User: Which surface does this nanobody cover on its target, a COG4315 family predicted lipoprotein from Micromonospora avicenniae?

Target: MNRRTHVVRVGATVAALAALAGCAQQNGGASAAPSASQPAASASSGSGASGAVFGTADTSLGKVLTDSHGFTLYRFDPDTPTSSACTGECAALWPPVTGMPSAASGITLPGKLSTISRPDGSMQAVYDGHPAYRYAQDRAPGQTNGEGVLGTWHVIKPDAGAAAGPSTTSAPSAAATTGSGSTSLY

Starting nanobody: QVQLVETGGGLVQAGGSLRLSCAASGRTSSLDLMAWFRQAPGTEREFVALIFDNGYTKYADSVKGRFVISRDNDKNMAYLQMNSLKSEDTAIYYCGAASMYSITGKGFNPEDFYWGQGTQVTVSS

Structure prediction before any mutation:
């Protein structure tokens, strides 16, 4: 069992004067101006506006609203149609969906699309009066791990009229109820 | 470290009222959620009411319309006004506090909260 990792020590890398080619030539220098200015400016301008495309997906909880990458979107019971109660460190666990919302191509969304302003100045997308969030512990599209957290986080149901009611489908999410038919216990 | 102290329990006739108070002290700057739970003999601790620092409230169905939770954020106080008391409301009432960003469990689970020592409420029939 003596496996020795004999590293071949071909050490003589000529230092190379490739430095000469360090030609960086100014070709590089010329492009530096565009690169330097362009990344700074364009990076800031392109980011938030395109992140709010809403889609749908079927899950074990039924049809849910998703972002453009297929991740489940959630609503928070303490929110209002005009304000988010999930700010600061809450937003790290429940990232808000930022930008102007629109429906993905070929998707008809019956709920109203709007926005709210967050305390940090960013815009949060709103579906049917519910500011929309991701859940940081959903690691793949189709996961719904945020449903029922604290009894106040729920997937957004795009066509339910009452936006995903309280997750009181007969599914075995008994964590919040203490009696049959007790969806109003929340 | 957070400390919670409940007061206001006692003996009351059915149909009567009590007001419970909860004082939070220590590191309270992140307490955005306060709640009341209760435990009757031989049962698990059960949810009664919660209140967020923005004023959002939620109640167990068994107490809706009879109990009112409130808070004073400046004093780090929560209150439970209990009206129209019934014998089945007899329990030890516990005040709880939490930061909502630290909760990943489903429902309203006792493990997610810091707790006081409790105050006894007894409703005589």
């Amino acid at each position: 069992m003596n496996r020795r990792t004999h590293v071949v020590r071909v050490g003589a890398t000529v230092a190379a004067l490739a430095a000469l080619a360090g030609c960086a030539q100014q070709n590089g220098g010329a492009s530096a101006a565009p690169s330097a200015s362009q990344p700074a400016a364009s990076a800031s301008s392109g980011s938030g506006a395109s992140g709010a495309v809403f889609g749908t997906a079927d899950t074990s909880l039924g049809k849910v609203l998703t972002d453009s990458h297929g991740f489940t979107l959630y609503r928070f019971d303490p929110d209002t149609p005009t304000s988010s109660a999930c700010t600061g460190e809450c937003a790290a666990l429940w990232p808000p969906v930022t930008g102007m919302p629109s429906a993905a191509s070929g998707i008809t969304l019956p709920g109203k699309l709007s926005t709210i302003s967050r305390p940090d100045g960013s815009m949060q997308a709103v579906y049917d009066g519910h500011p929309a969030y991701r859940y940081a512990q959903d690691r793949a599209p189709g996961q719904t791990n945020g449903e029922g957290v604290l009894g106040t986080w729920h997937v957004i149901k795009p066509d339910a009229g009452a936006a995903a009611g309280p997750s009181t489908t007969s599914a075995p999410s008994a964590a919040a109820t203490t009696g049959s038919g007790s969806t109003s216990l929340y | 470290q957070v400390q919670l102290v409940e007061t206001g329990g006692g003996l009351v006739q059915a149909g009567g009222s009590l007001r419970l108070s909860c004082a939070a002290s220590g590191r309270t700057s992140s307490l955005d959620l306060m709640a009341w739970f209760r435990q009757a003999p031989g049962t698990e601790r059960e949810f009664v009411a919660l209140i967020f620092d923005n004023g959002y409230t939620k109640y167990a169905d068994s107490v809706k319309g009879r109990f009112v939770i409130s808070r004073d954020n400046d004093k780090n106080m929560a209150y439970l006004q209990m009206n129209s008391l019934k014998s089945e409301d007899t329990a030890i009432y516990y005040c709880g506090a939490a930061s909502m960003y630290s909760i990943t469990g489903k429902g309203f689970n006792p493990e997610d909260f810091y707790w006081g020592q409790g105050t006894q409420v007894t409703v005589s029939s």

Expert: It covers a patch made mostly of loops, centred on target Leu150 and its glycine-rich neighbours. Beside these lie the target's Phe76, Asp77 and Pro78, and a helix bearing Glu89, Cys90 and Leu93. All structures and outcomes here are computed, with no affinity measured. Numbering is sequential along each chain, not by an antibody scheme.

User: I'll mutate nanobody residues and name the target residues they touch, comparing each mutant with the parent, the best design so far. Take Tyr56→Ser, Tyr101→Ser, Lys106→Arg and Asn109→Arg. Tyr56 touches Asp77 and Pro78, Tyr101 touches Cys90 and hydrogen-bonds to Glu89, Lys106 bonds to the Asn145 and Glu147 backbones, and Asn109 has no steady partner. Will the target be bound less tightly?

Expert: Yes, less tightly, by prediction. Ser56 loses Asp77, Ser101 loses Cys90, Arg106 loses Asn145, and Arg109 finds no partner. Nanobody Lys58 also drops its salt bridge to Asp77. These losses may add up.

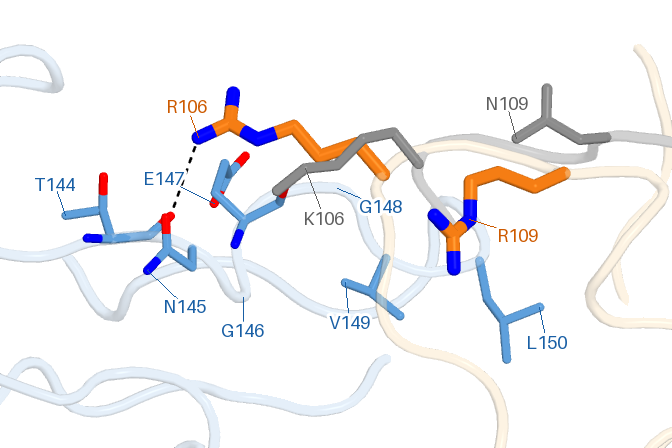
Lys106→Arg and Asn109→Arg beside target Asn145, Glu147 and Gly148, with old side chains gray, new ones orange and target residues blue. Throughout, dashed lines are the polar contacts of just the one model drawn; only those that persist from model to model count as bonds in the text.

User: Phe52 in CDR2 rests against Phe76, Pro78 and Leu150, and Phe108 in CDR3 against Leu150 and Gly151. With Phe52→Pro and Phe108→Trp, does the binder hold on any differently?

Expert: Yes, it is predicted to lose hold badly, with no reliable placement. Proline probably cannot fill the ring's hydrophobic space, and tryptophan may crowd the target loop.

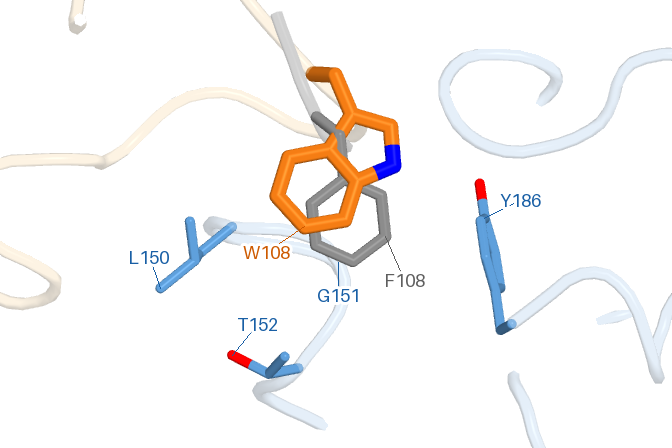
Phe108→Trp, overlaid on the parent's pose, near target Leu150, Gly151 and Thr152.

User: Thr57 has no lasting contact, while Met100 in CDR3 meets Phe76 and Cys90. Do Thr57→Pro and Met100→Leu strengthen or weaken the complex?

Expert: They strengthen the modelled complex, and this becomes the parent. Leu100 keeps both partners, Pro57 stays clear, and nanobody Lys58 now touches target Thr152. Leucine may fit the nonpolar site with less flexibility, or proline may steady CDR2.

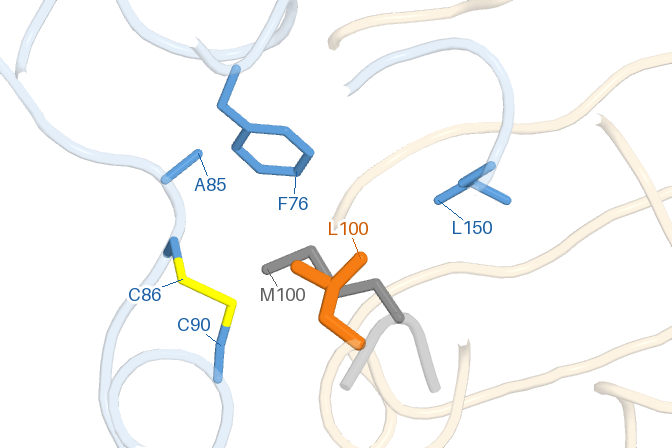
Met100→Leu near target Phe76, Ala85 and Cys90.

User: Classify the mutant with Lys58→Ala, Leu100→Phe, Lys106→Asp and Gly107→Ser. Besides the contacts mentioned, Lys58 bonds to the Gly151 backbone, and Gly107 pairs backbone to backbone with Gly148 and Leu150.

Expert: Strongly affinity-reducing in the prediction, with no trustworthy pose. Aspartate cannot donate lysine's hydrogen bonds, and a side chain at 107 may disturb the backbone pairing, though the other mutations could contribute.

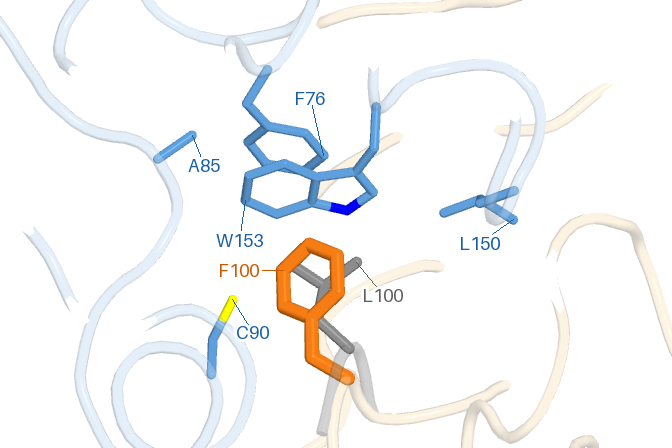
Leu100→Phe, overlaid on the parent's pose, near target Phe76, Cys90 and Leu150.

User: Determine whether binding rises after Phe52→Leu, Thr104→Ile and Gly107→Leu. Phe52 now also reaches Thr152, Thr104 leans on Leu93, and Gly107 lies along the Leu150 loop.

Expert: No, predicted binding falls sharply, and the docking is uncertain. Leucine lacks the flat ring at 52 and is probably too bulky at 107.

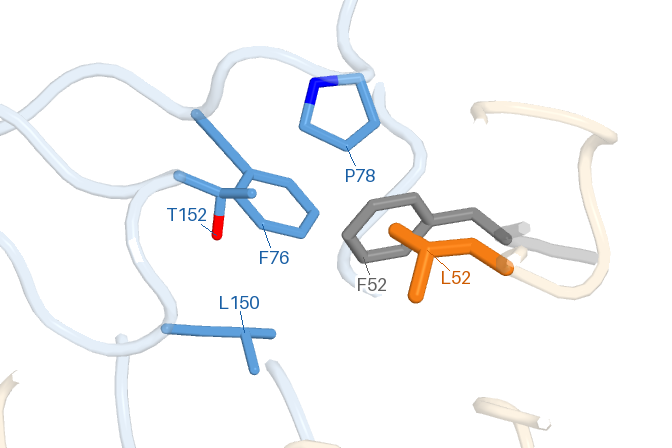
Phe52→Leu among target Phe76, Pro78, Leu150 and Thr152.

User: Phe52 and Leu100 both touch Phe76, and Gly107 bonds to Gly148 and Leu150. Will the target be bound less tightly after Phe52→Tyr, Leu100→Ile and Gly107→Pro?

Expert: Yes, far less tightly in the model, which settles on no convincing arrangement. Proline has no backbone NH to donate, which could break the pairing and mask the two milder mutations.

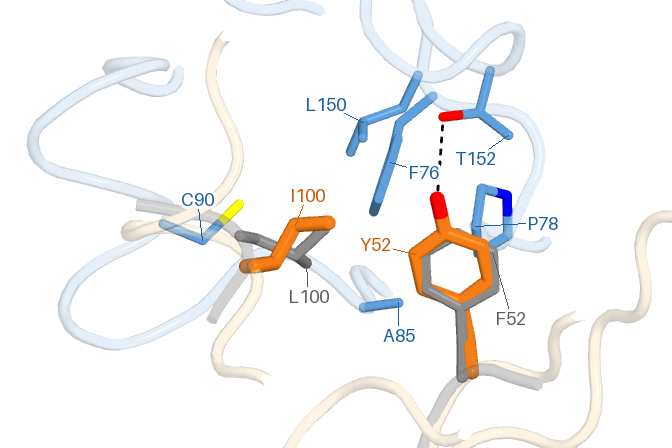
Phe52→Tyr and Leu100→Ile near target Phe76, Pro78, Cys90 and Leu150.

User: In this parent, Tyr101 lies against Glu89, Ala92 and Leu93, and Thr104 against Leu93. Do Tyr101→Phe and Thr104→Tyr change the binder's hold?

Expert: Yes, its predicted hold loosens. Phe101 keeps Glu89 and Ala92 but loses Leu93, which Tyr104 still touches. Two rings may compete for room along the helix.

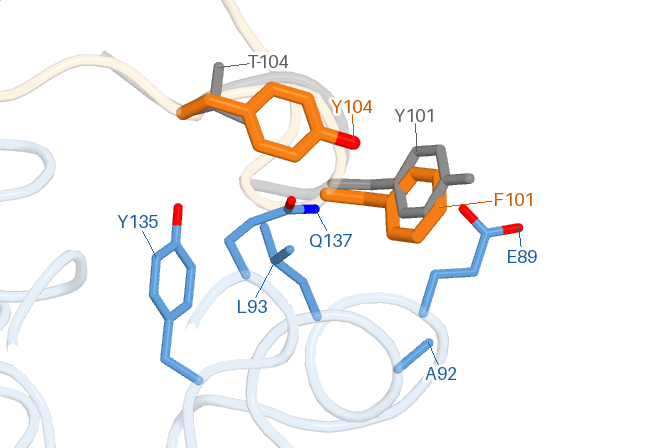
Tyr101→Phe and Thr104→Tyr near target Glu89, Ala92 and Leu93, with the parent overlaid on the new pose.

User: Leu50 grazes Leu150, Tyr56 covers Asp77 and Pro78, and Thr104 meets Leu93. Do Leu50→Ile, Tyr56→Ile and Thr104→Ser strengthen or weaken the complex?

Expert: They weaken it greatly, by prediction, leaving the pose undetermined. Aromatic rings stack well on proline, so losing Tyr56 is a plausible cause, as it may also be in the Ser56 mutant.

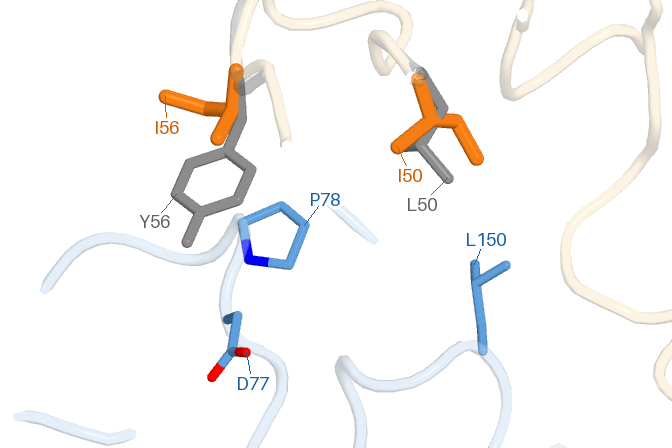
Tyr56→Ile and Leu50→Ile, overlaid on the parent's pose, near target Asp77, Pro78 and Leu150.

User: Classify Leu33→Trp, Phe52→Ala, Gly105→Ile and Lys106→Pro together. Leu33 in CDR1 and Phe52 touch Leu150, Gly105 bonds to its backbone, and Lys106 bonds to Asn145 and Glu147.

Expert: Heavily affinity-reducing, as computed, and no dependable complex emerges. Alanine probably leaves a cavity, tryptophan and isoleucine add bulk, and proline removes lysine's bonding group.

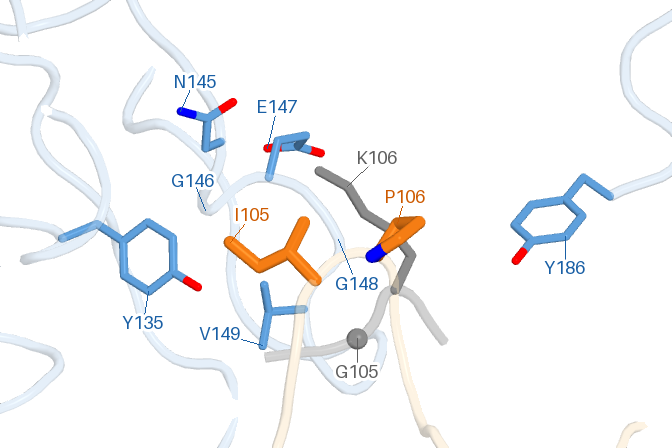
Lys106→Pro and Gly105→Ile, overlaid on the parent's pose, near target Asn145, Glu147 and Gly148.

User: Determine whether binding rises after Leu33→Ile, Ser99→Arg, Tyr101→Ser and Phe108→Tyr. Leu33 and Phe108 touch Leu150, Ser99 has no steady contact, and Tyr101 lies along the helix.

Expert: Yes, predicted binding rises, and all four carry forward. Ile33 and Tyr108 keep Leu150, Ser101 keeps only Glu89, and Arg99 brushes Glu89, perhaps adding charge attraction. The contacts don't clearly explain the gain. Ser101 also appears in an earlier, weaker mutant, so its companions seem to matter.

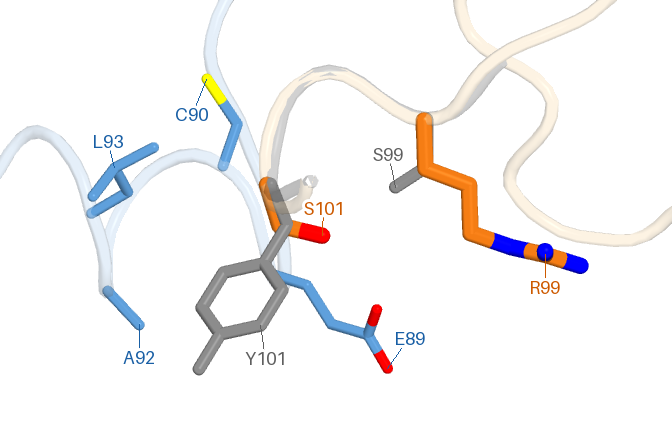
Tyr101→Ser and Ser99→Arg beside target Glu89, Cys90, Ala92 and Leu93.

User: Ile33 touches Leu150, and Phe52 sits among Phe76, Pro78, Leu150 and Thr152. Will the target be bound less tightly after Ile33→Leu and Phe52→Asp?

Expert: Yes, much less tightly in the prediction, with no credible docking. Leu33 works in earlier parents, so the likelier cause is a charge placed in a hydrophobic site.

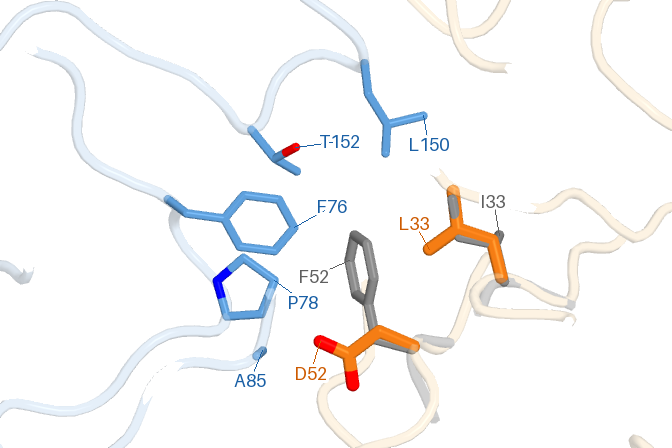
Phe52→Asp and Ile33→Leu, overlaid on the parent's pose, near target Phe76, Pro78 and Leu150.

User: Leu50 only skims Leu150, while Tyr108 presses against it. With Leu50→Trp and Tyr108→Met, does the binder hold on differently?

Expert: Yes, it loses much of its modelled hold. Trp50 reaches Thr152 and Met108 keeps Leu150, but nanobody Lys58 loses Thr152 and Thr104 loses Leu93. The large indole may nudge the binder out of position.

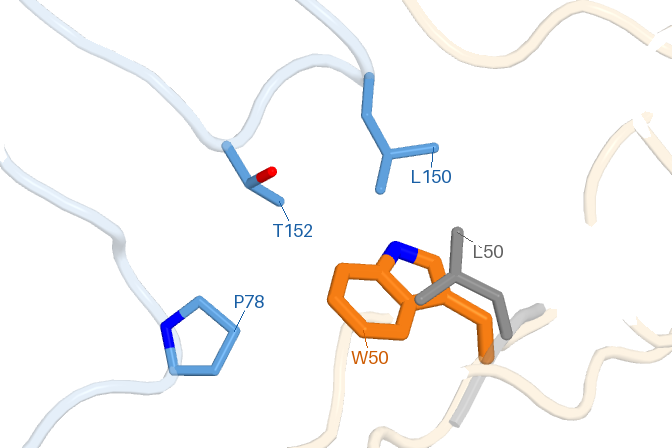
Leu50→Trp near target Pro78, Leu150 and Thr152.

User: Phe52 and Ile103 both contact Leu150. Do Phe52→Leu and Ile103→Arg strengthen or weaken the complex?

Expert: They weaken the predicted complex severely, and its geometry is unresolved. Shrinking one side chain and charging the other probably spoils the nonpolar cover over Leu150.

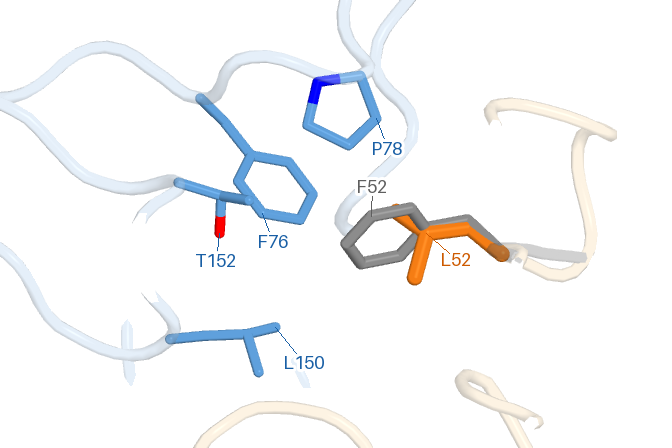
Phe52→Leu, overlaid on the parent's pose, among target Phe76, Pro78, Leu150 and Thr152.

User: Classify Lys58→Gln, Thr104→Met, Gly105→Val and Gly107→Ser together. Lys58 contacts Gly151 and Thr152, Thr104 touches Leu93, and both glycines bond to the Leu150 loop's backbone.

Expert: Strongly affinity-reducing, by prediction, and the pose shifts. Gln58 keeps only Thr152, while Met104 keeps Leu93 and adds a backbone bond to Tyr135. Val105 and Ser107 lose the backbone pairing, and nanobody Ile33 leaves Leu150. Nanobody Lys106 and Tyr108 bond to Leu150 instead, suggesting that CDR3 slips out of register.

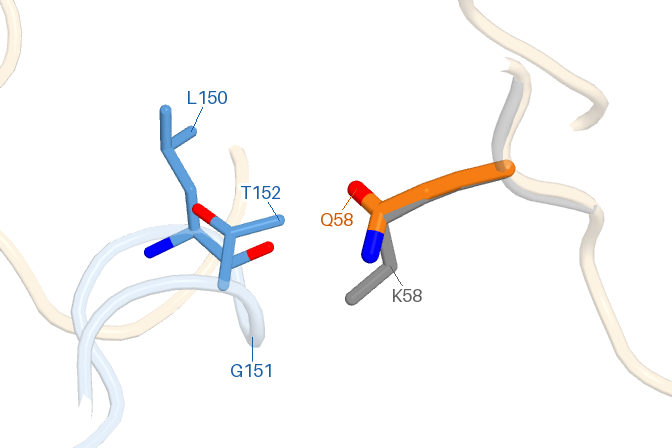
Lys58→Gln near target Leu150, Gly151 and Thr152, with the parent overlaid on the new pose.

User: Determine whether binding rises after Ser30→Gly, Gly105→Ser and Tyr108→Ile. Ser30 has no steady partner, Gly105 bonds to the Leu150 backbone, and Tyr108 rests on that residue.

Expert: Yes, it rises in the prediction, and these mutations are kept. Gly30 stays clear, Ser105 preserves the backbone bond and Ile108 still touches Leu150, although nanobody Lys58 loses Gly151 and Thr152. Serine apparently fits where branched valine and isoleucine may not, but the contacts leave the gain unexplained.

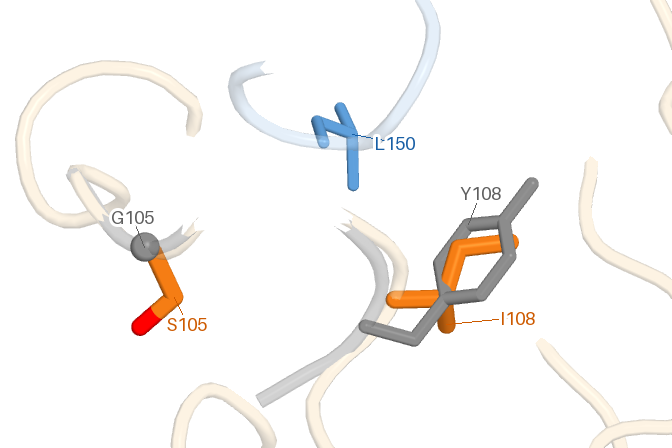
Gly105→Ser and Tyr108→Ile beside target Leu150.

User: Which design comes out best?

Expert: That last mutant, with a confidently modelled interface and far better predicted binding than the start. It carries Ser30→Gly, Leu33→Ile, Thr57→Pro, Ser99→Arg, Met100→Leu, Tyr101→Ser, Gly105→Ser and Phe108→Ile.

Final nanobody: QVQLVETGGGLVQAGGSLRLSCAASGRTSGLDIMAWFRQAPGTEREFVALIFDNGYPKYADSVKGRFVISRDNDKNMAYLQMNSLKSEDTAIYYCGAARLSSITSKGINPEDFYWGQGTQVTVSS

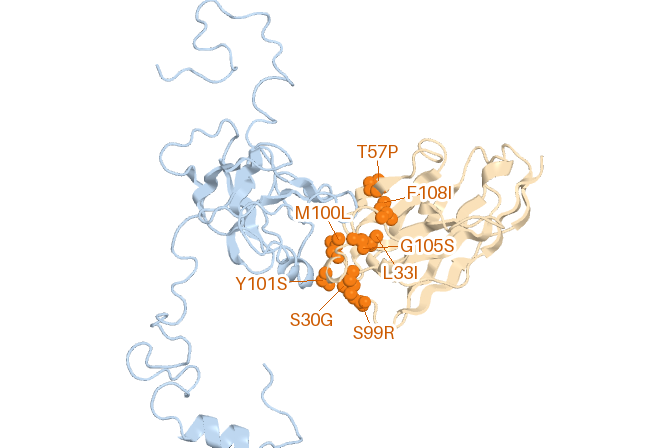
The final complex, with the target pale blue, the binder pale orange and side chains that differ from the start as orange spheres.

User: What does this target want from a binder?

Expert: The predictions favor a hydrophobic cover for target Leu150, supplied by nanobody Ile33, Phe52, Ile103 and Ile108, with Leu100 against target Phe76 and Cys90. They favor CDR3 backbone pairing with the target loop, using a small residue at 105 and glycine at 107, while Lys106 donates hydrogen bonds alongside. Nanobody Tyr56 and Asn54 hold target Pro78, and modest side chains at 101 and 104 suffice along the helix.

Every mutant replacing Phe52 or Gly107 is predicted to bind far worse, so both are best retained. The predictions also discourage charge beside target Leu150, tryptophan at 50 and branching at 105. Since mutations always come in groups, each preference remains an inference.